A tryptophan on a helix near the end of the chain stood out in this site on the target, a dolichyl-phosphate beta-glucosyltransferase from the DPANN group. The binder was a three-helix miniprotein of 72 residues. Every structure and binding effect described here was predicted by computation, and none was measured.

Target sequence: MKSISLIIPAYNEEKNIIYTIDRLYNFLQNNKIDYEEIIITEDGSSDSTAEVIRKNIPNYKGLRLITRNKNVGRGFALTNALKEAKGEYALYMDVDLATDLHHIKDAIAHLNNGSSIAVGSRYLASGTAKRTFKRAFFSKVFNLATRIILNSDITDHQCGFKAFKRSDIIPLLDKLRDMRWFWDTEIIIKAKRAGLKVTEFPVVWEEQQATNVRIARDSGRMFSGILKVWLELNRPGFKR

Starting binder: SRRDRAILAALELMERVLRALRRILRRAAADPRIYREYRAEFGDGAFDDFFRGLDEVIDAVRREQRALRRRQ

In silico complex, binder last:
């Protein structure tokens, strides 16, 4: 059986992080899912997030904290966790656990079946997305632009539920330029261009407020990311 | 060169696609129902920030076109 590292990026989650950890551990125990470790990759929080986690490490088997002094970005935090993870597989999920945890088994199954990346999609399952359709305006625009410009068939590049075969992904990590939210799209595009199998699967999820505010506020960087990757892949002499 | 001309043609198409998308999205953003829903969720100025970002990308595409034309 392949070992798995479960990864949760965290920034300013002092009030919620232990509840999230408890829910994840209870789920894993109740469903008899083996894991190598659970990594909280903390991105320079200004609150007590790192301290709260550190005090609770003894209470949770395999819990690890990766922390830093300064907020750099979600993508930077995820890259570090993927590099430091010990599992043959790594799966990250957002701290709000919006994606149904039963999909951990779906993601593992796709990796076992040869995928290098298994990506959850909020948009593949039709009836579950009616409320999300109206509130996903920027996300749907971004995914359409990415599909057209970068020739991608992925419906949800930005889903916060992704599993990786680490040995396939580690060579790409130093090539990722985006340290923030475009990281989720960049790793998919560069993996596909490296010939790696990227598989998308439908997920059940409950929409959480506030996350989309950051995506909208960072829209210039998101679209700039599309152009930068396009130039990197298509223009001679464009260097990283 | 032939490669530079192909890249220039692709950048020109990319600009057309981005401008068409911008036009469509500006029409959608002008719908009061869509505007109110997104303002409530994303906060004031979200549309302005989005379109500013899109304009910056279009400008960057045009800068790349100019750079390639100067190499001709």
């Amino acid at each position: 059986m392949k070992s798995i590292s479960l990864i949760i990026p965290a920034y300013n989650e002092e009030k919620n992080i232990i509840y999230t950890i408890d829910r994840l551990y209870n789920f894993l125990q109740n469903n008899k899912i083996d894991y190598e470790e659970i990594i909280i990759t903390e991105d320079g929080s200004s609150d007590s997030t790192a301290e709260v986690i550190r005090k609770n490490i003894p209470n949770y088997k395999g819990l690890r904290l990766i922390t830093r002094n300064k907020n750099v970005g979600r993508g930077f935090a995820l890259t570090n966790a993927l590099k430091e993870a010990k599992g043959e597989y790594a799966l990250y999920m957002d701290v709000d656990l919006a994606t149904d945890l039963h999909h951990i088994k779906d993601a593992i199954a796709h990796l076992n079946n040869g995928s290098s990346i298994a990506v959850g999609s909020r948009y593949l399952a039709s009836g579950t997305a009616k409320r999300t359709f109206k509130r996903a305006f920027f996300s749907k625009v971004f995914n359409l632009a990415t599909r057209i410009i970068l020739n991608s068939d992925i419906t949800d590049h930005q889903c916060g539920f992704k599993a990786f075969k680490r040995s396939d992904i580690i060579p790409l990590l130093d090539k990722l330029r985006d340290m923030r939210w475009f990281w989720d799209t960049e790793i998919i595009i560069k993996a596909k261009r490296a010939g790696l199998k990227v598989t998308e699967f439908p997920v059940v999820w409950e929409e959480q407020q506030a996350t989309n505010v950051r995506i909208a506020r960072d829209s210039g960087r998101m679209f700039s990311g599309i152009l930068k990757v396009w130039l990197e892949l298509n223009r001679p002499g464009f260097k990283r | 060169s032939r490669r530079d001309r192909a890249i220039l043609a692709a950048l020109e198409l990319m600009e057309r696609v981005l401008r068409a998308l911008r036009r469509i999205l500006r029409r959608a953003a002008a719908d009061p129902r869509i505007y109110r829903e997104y303002r409530a969720e994303f906060g004031d100025g979200a549309f302005d920030d989005f379109f500013r970002g899109l304009d910056e990308v279009i400008d960057a595409v045009r800068r790349e076109q100019r750079a390639l034309r100067r190499r001709q």

That tryptophan, the target's Trp230, lay against the binder's Ile7, Ala10, Leu11 and Met14. Each candidate carried substitutions in the binder and was compared with the parent sequence, the best design up to that point.

## Candidate 1

M14A and A28Q were modeled together and appeared to impair binding severely. No reliable complex emerged. In helix 1, Met14 had lain against the target's Ile149, Leu227 and Trp230, and Ala28 against its Phe137. Shortening the methionine may have left a hydrophobic cavity, though the glutamine could also have contributed.

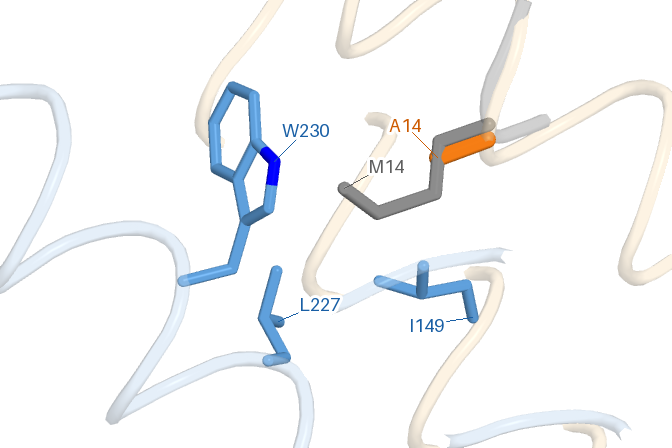
M14A beside target Ile149, Leu227 and Trp230, with the old side chain gray, the new one orange and target residues blue. Each close-up shows one of several predicted models, with close polar atoms joined by dashes; the text counts only contacts that most of the models share.

## Candidate 2

With L11Y, L25F and E41Q, the binder's predicted hold loosened sharply. Its placement became uncertain. Leu11 had touched the target's Trp230, Leu25 its Phe137 and Val141, and Glu41 had formed a salt bridge with its Arg135. Crowding by either new ring was a plausible cause.

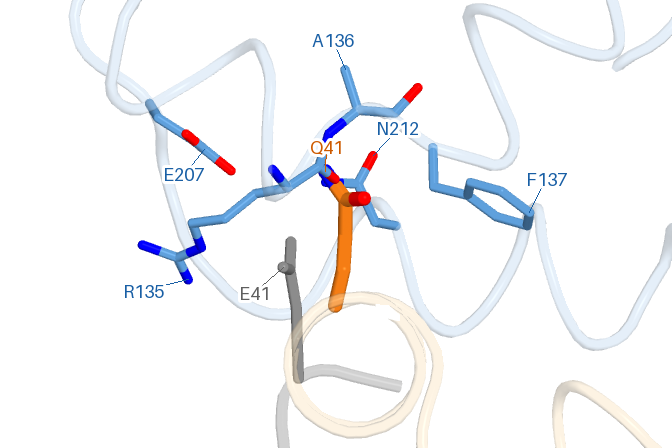
E41Q, overlaid on the parent's pose, near target Arg135, Glu207 and Asn212.

## Candidate 3

The M14G and D49Y variant's predicted affinity was far below that of the parent sequence. No dependable pose was found. Asp49, in helix 3, had made a backbone hydrogen bond to the target's Ser219. Glycine removed the Met14 side chain and tends to destabilize helices, so suspicion again fell on position 14.

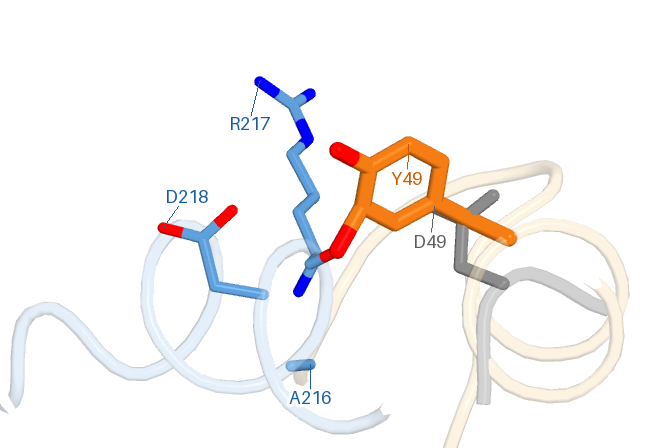
D49Y near target Ala216, Arg217 and Asp218.

## Candidate 4

The complex bearing L18F and D49L was predicted to be much tighter, and this candidate became the parent sequence. Leu18 had only grazed the target's Ile149, whereas Phe18 reached Ile149, Phe223 and Ile226, apparently filling spare hydrophobic space. Leu49 kept the backbone bond to the target's Ser219 and leaned on its Arg217. The binder's Val17 and Leu21 also gained contacts, with Ile149 and Ala145 respectively.

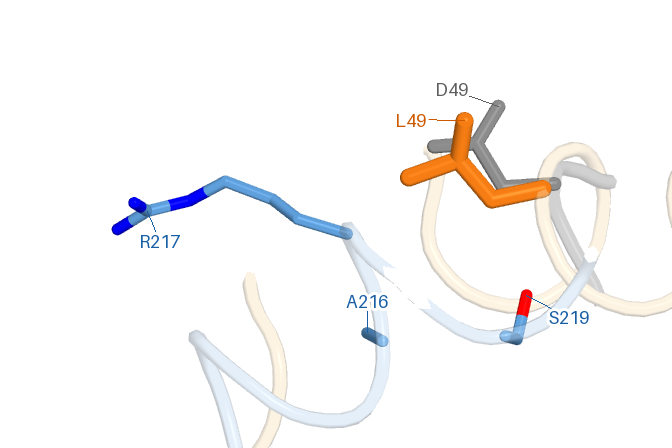
D49L beside target Ala216, Arg217 and Ser219.

## Candidate 5

For E41A and F42Y, both in helix 2, predicted binding improved, and both were carried forward. Ala41 gave up the salt bridge to the target's Arg135 but also escaped the like charge of its Glu207, perhaps a worthwhile trade. Phe42 had met the target's Phe138, Asn212 and Ala216, while Tyr42 kept only Ala216, so added packing did not explain the gain.

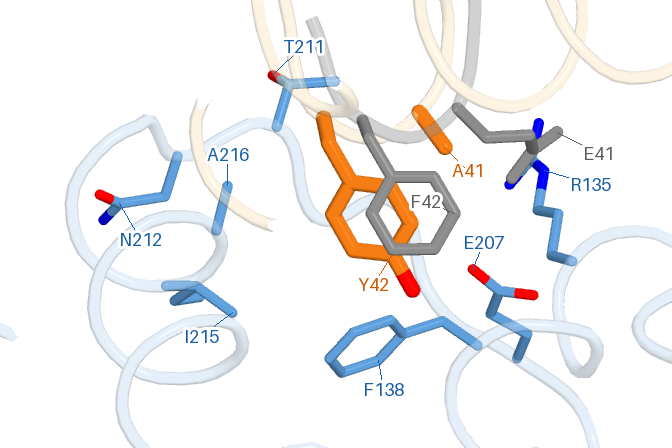
F42Y and E41A among target Arg135, Phe138, Glu207, Asn212 and Ala216.

## Candidate 6

Modeling G53V with L54E suggested a severe loss of binding. The binder had no trustworthy placement. Gly53 had skimmed the target's Gly220 and Phe223, perhaps leaving little room for valine, and glutamate put a charge where Leu54 had covered the Phe223 ring.

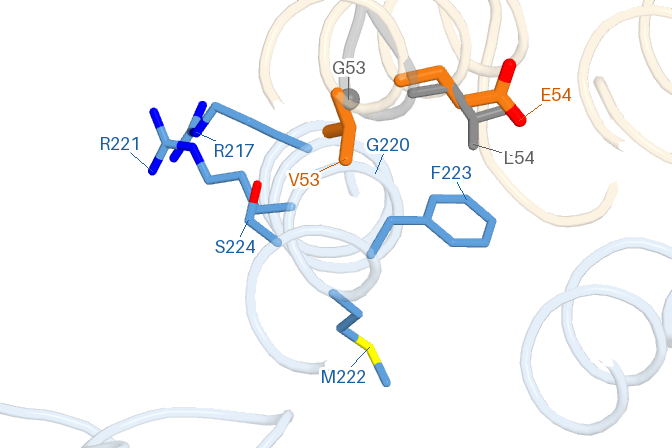
G53V and L54E, overlaid on the parent's pose, near target Gly220, Phe223 and Ser224.

## Candidate 7

With E37M and Y38P, the modeled grip slackened greatly. Met37 still touched the target's Lys134 but lost the salt bridge to its Arg135. Tyr38 had packed there and hydrogen-bonded to the target backbone at Lys134 and Ala136 through Phe138. Pro38 made no lasting contact and may have distorted helix 2.

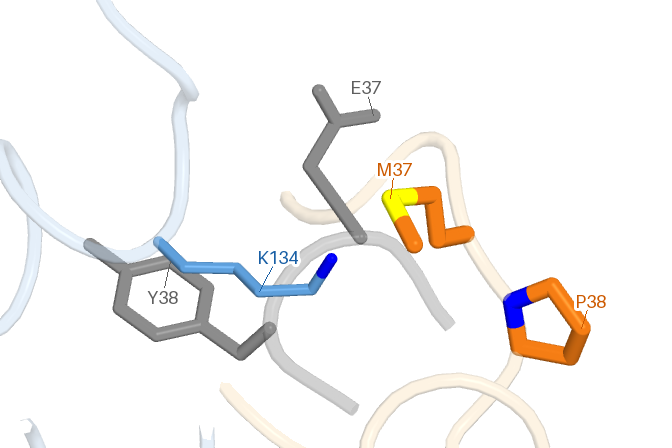
Y38P and E37M near target Lys134, with the old binder overlaid on the new pose.

## Candidate 8

The R3M and V57I variant had a much lower computed affinity than the parent sequence. Met3 still met the target's Pro236, and Ile57 still met its Phe223, Ser224 and Leu227. These unchanged contacts left the drop unexplained.

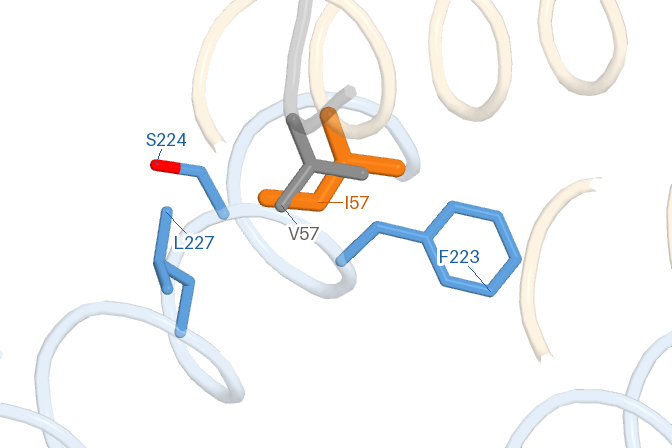
V57I against target Phe223, Ser224 and Leu227.

## Candidate 9

The complex carrying V17K and F50D was expected to be far looser. No convincing pose remained. Val17 had rested on the target's Ile149, and Phe50 on its Phe138, Ala216 and Ser219. Both substitutions put charges on largely nonpolar surface, where shedding water was probably costly.

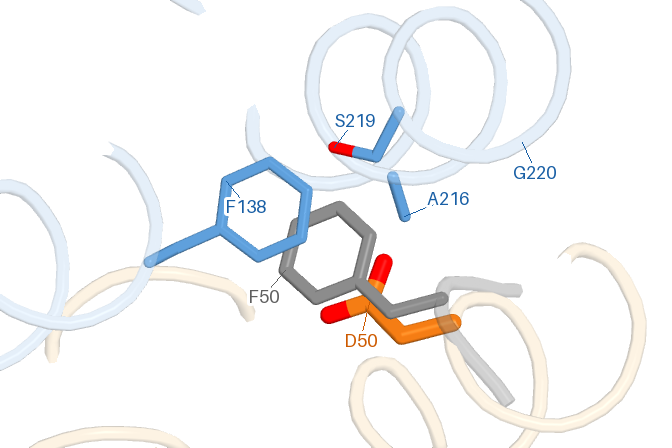
F50D near target Phe138, Ala216 and Ser219.

## Candidate 10

For F18W, F50K and A60G, predicted binding deteriorated drastically. The model could not settle the binder's position. Tryptophan may have overfilled the space beside the target's Ile149 and Phe223, lysine again put a charge by its Phe138, and glycine may have weakened helix 3 near its Leu227.

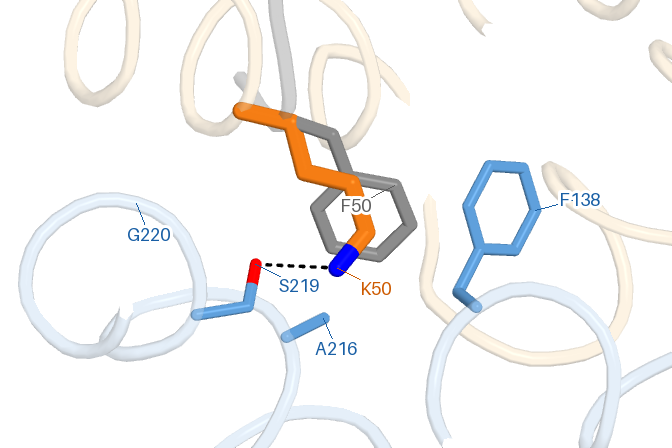
F50K near target Phe138, Ala216 and Ser219.

## Candidate 11

Y38V and G53Y, modeled as a pair, appeared to weaken binding greatly. Val38 lost the tyrosine's hydrogen bonds and only brushed the target's Lys134 and Phe137. Tyr53 gained contacts with the target's Arg217, Gly220 and Arg221, including a hydrogen bond to the last, but its bulk may have hindered close approach of the helices.

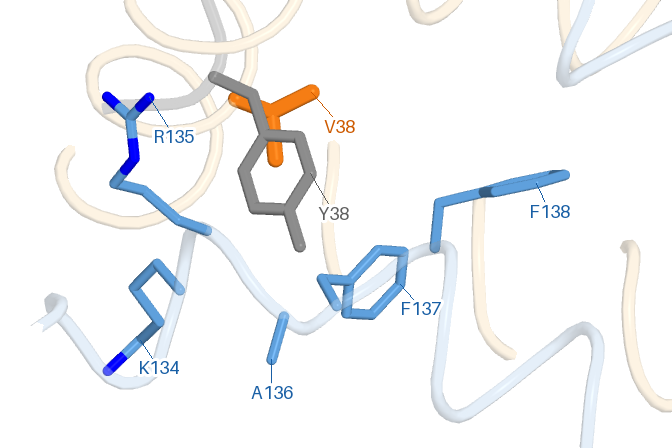
Y38V beside target Lys134, Arg135, Phe137 and Phe138.

## Candidate 12

With Y38L and L49D, the predicted hold tightened, giving a new parent sequence. Leu38 also lacked the tyrosine's hydrogen bonds, so these were evidently dispensable. Unlike proline or valine, it still packed against the target's Phe137, and it suits a helix better. The restored Asp49 lay against the target's Arg217 and bonded through its backbone to Ser219, while the binder's Tyr42 gained a hydrogen bond to the target's Ala136 backbone.

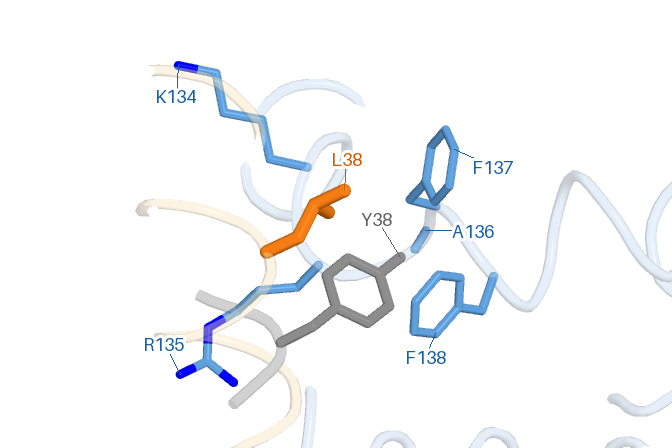
Y38L beside target Lys134, Arg135, Phe137 and Phe138.

## Candidate 13

The L25V, A67E and L68V variant's predicted affinity was higher, and it became the parent sequence. Val25 kept the target's Phe137 and exchanged Phe138 for Val141, while the binder's Ile24 also reached Phe137. The smaller side chain may have let helix 1 settle, but its effect was not isolated. Position 67 made no stable contact before or after, and Val68 largely withdrew from the target's Arg235.

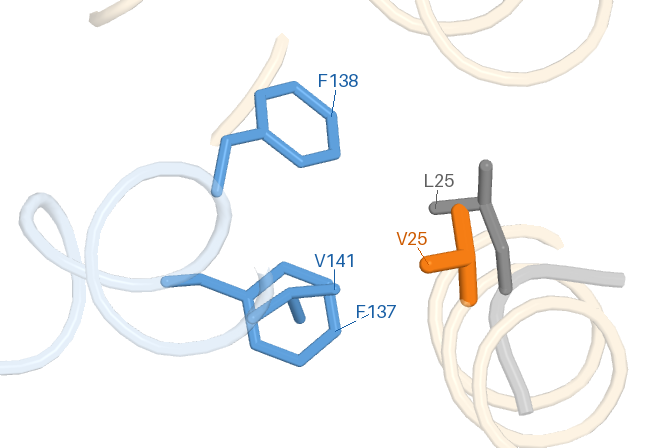
L25V against target Phe137, Phe138 and Val141.

## Candidate 14

The complex bearing I24L and R33E was modeled as about equally tight, so the parent sequence stayed. Leu24 took over the isoleucine's contact with the target's Phe137. Glu33 formed a salt bridge with its Lys134 where Arg33 had no steady partner, but exposed charge pairs often add little.

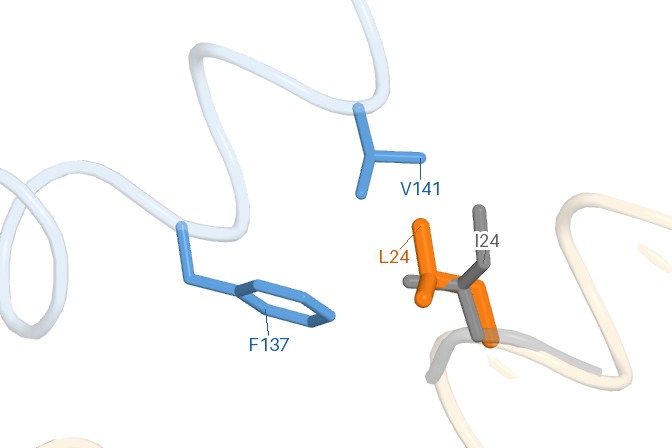
I24L near target Phe137 and Val141.

## Candidate 15

For D49E and R71Q, predicted binding held roughly steady, and neither was kept. Glu49 lost the target's Ala216 but retained Arg217 and Ser219. Gln71 replaced a like-charge encounter with the target's Arg235 by a hydrogen bond, with no evident net benefit.

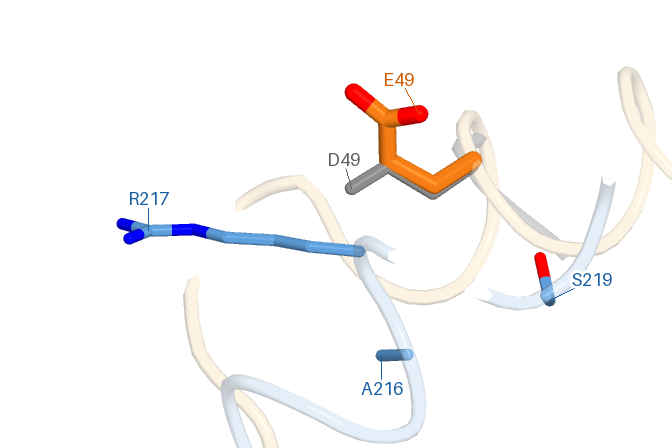
D49E beside target Ala216, Arg217 and Ser219.

## Candidate 16

L38Q with F50V appeared to leave modeled binding about the same, and the parent sequence was retained. Gln38 kept the target's Phe137, added Arg135 and Phe138, and hydrogen-bonded to the nearby backbone. Val50 kept the target's Phe138 but lost Val141, Ser219 and Phe223. Gains and losses may have canceled.

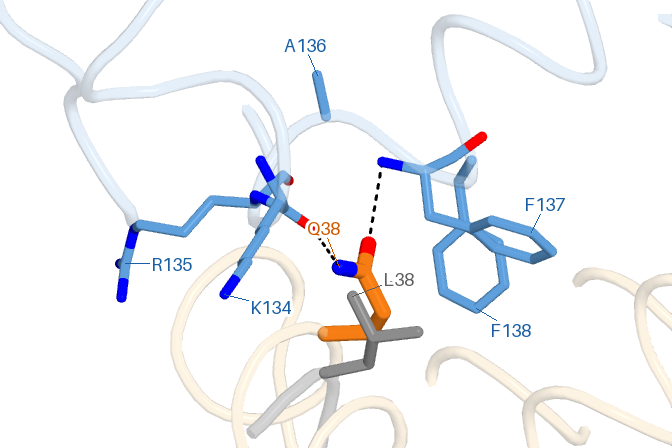
L38Q beside target Lys134, Arg135, Phe137 and Phe138.

## Candidate 17

With L21F and A60S, the computed hold loosened markedly. Phe21 added the target's Leu144 and Ile148 to the leucine's Val141 and Ala145, but the binder's Ile24 lost Phe137, hinting that the ring displaced helix 1. Ser60, like the alanine, scarcely reached the target's Leu227.

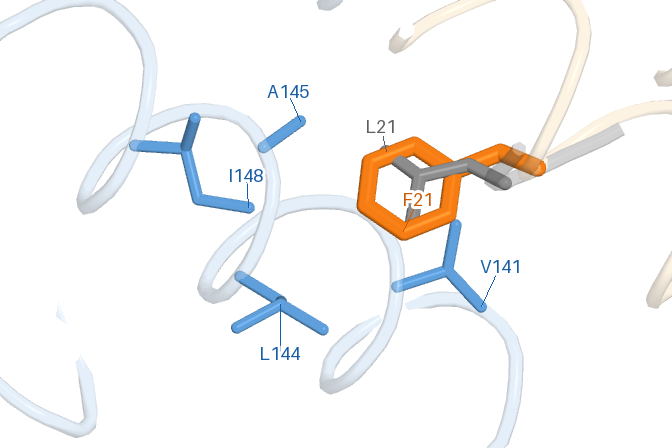
L21F against target Val141, Leu144, Ala145 and Ile148.

## Candidate 18

The A46I and E64P variant's predicted affinity was far lower. No credible complex was obtained. Isoleucine may have crowded the target's Phe138, where Ala46 had fitted. Proline probably disrupted helix 3, and it removed the side chain that had touched the target's Leu231 and formed a salt bridge with Arg235.

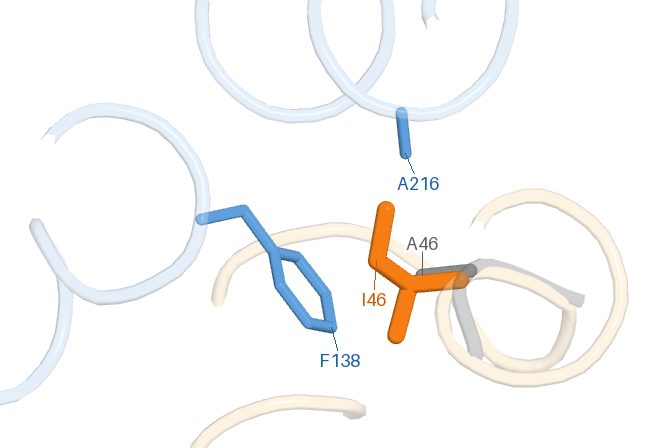
A46I, overlaid on the parent's pose, near target Phe138 and Ala216.

## The final design

Candidate 13 was the best overall, with a confidently modeled interface and far better predicted binding than the start. It carried L18F, L25V, Y38L, E41A, F42Y, A67E and L68V.

Final binder: SRRDRAILAALELMERVFRALRRIVRRAAADPRIYRELRAAYGDGAFDDFFRGLDEVIDAVRREQREVRRRQ

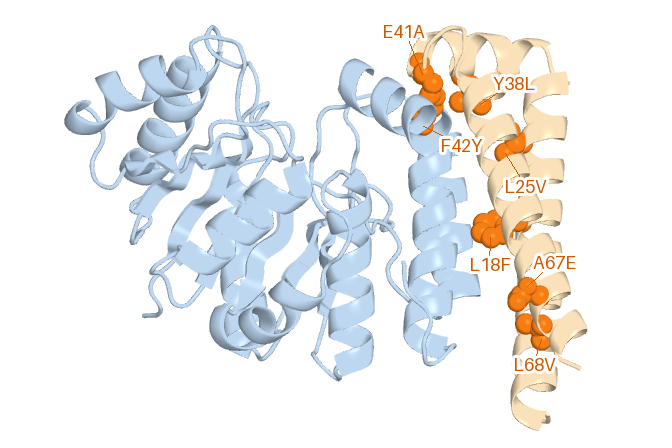
The final complex, with the target pale blue, the binder pale orange and side chains that differ from the start as orange spheres.

The predictions favored continuous nonpolar cover on the target's helices, although substitutions always came in groups and individual roles remained inferences. On the binder, that meant a long hydrophobic Met14 against the target's Trp230, Phe18 against its Ile149 and Phe223, and aliphatic residues at 17, 21, 24 and 25 along its Phe137 to Ile149 stretch. Leu54, Val57 and Val61 covered the target's Phe223 and Leu227.

Near the target's Phe137 and Phe138, the models favored leucine or glutamine at binder position 38, Ala41 with Tyr42, and a nonpolar residue at 50. Position 49, which bonded through its backbone, accepted aspartate, glutamate or leucine, and new polar contacts at the edges brought no clear gain.

The predictions argued against shrinking binder position 14, placing charges at 17, 50 or 54, enlarging Ala46 or Gly53, putting rings at 21 or 25, and introducing proline into the helices.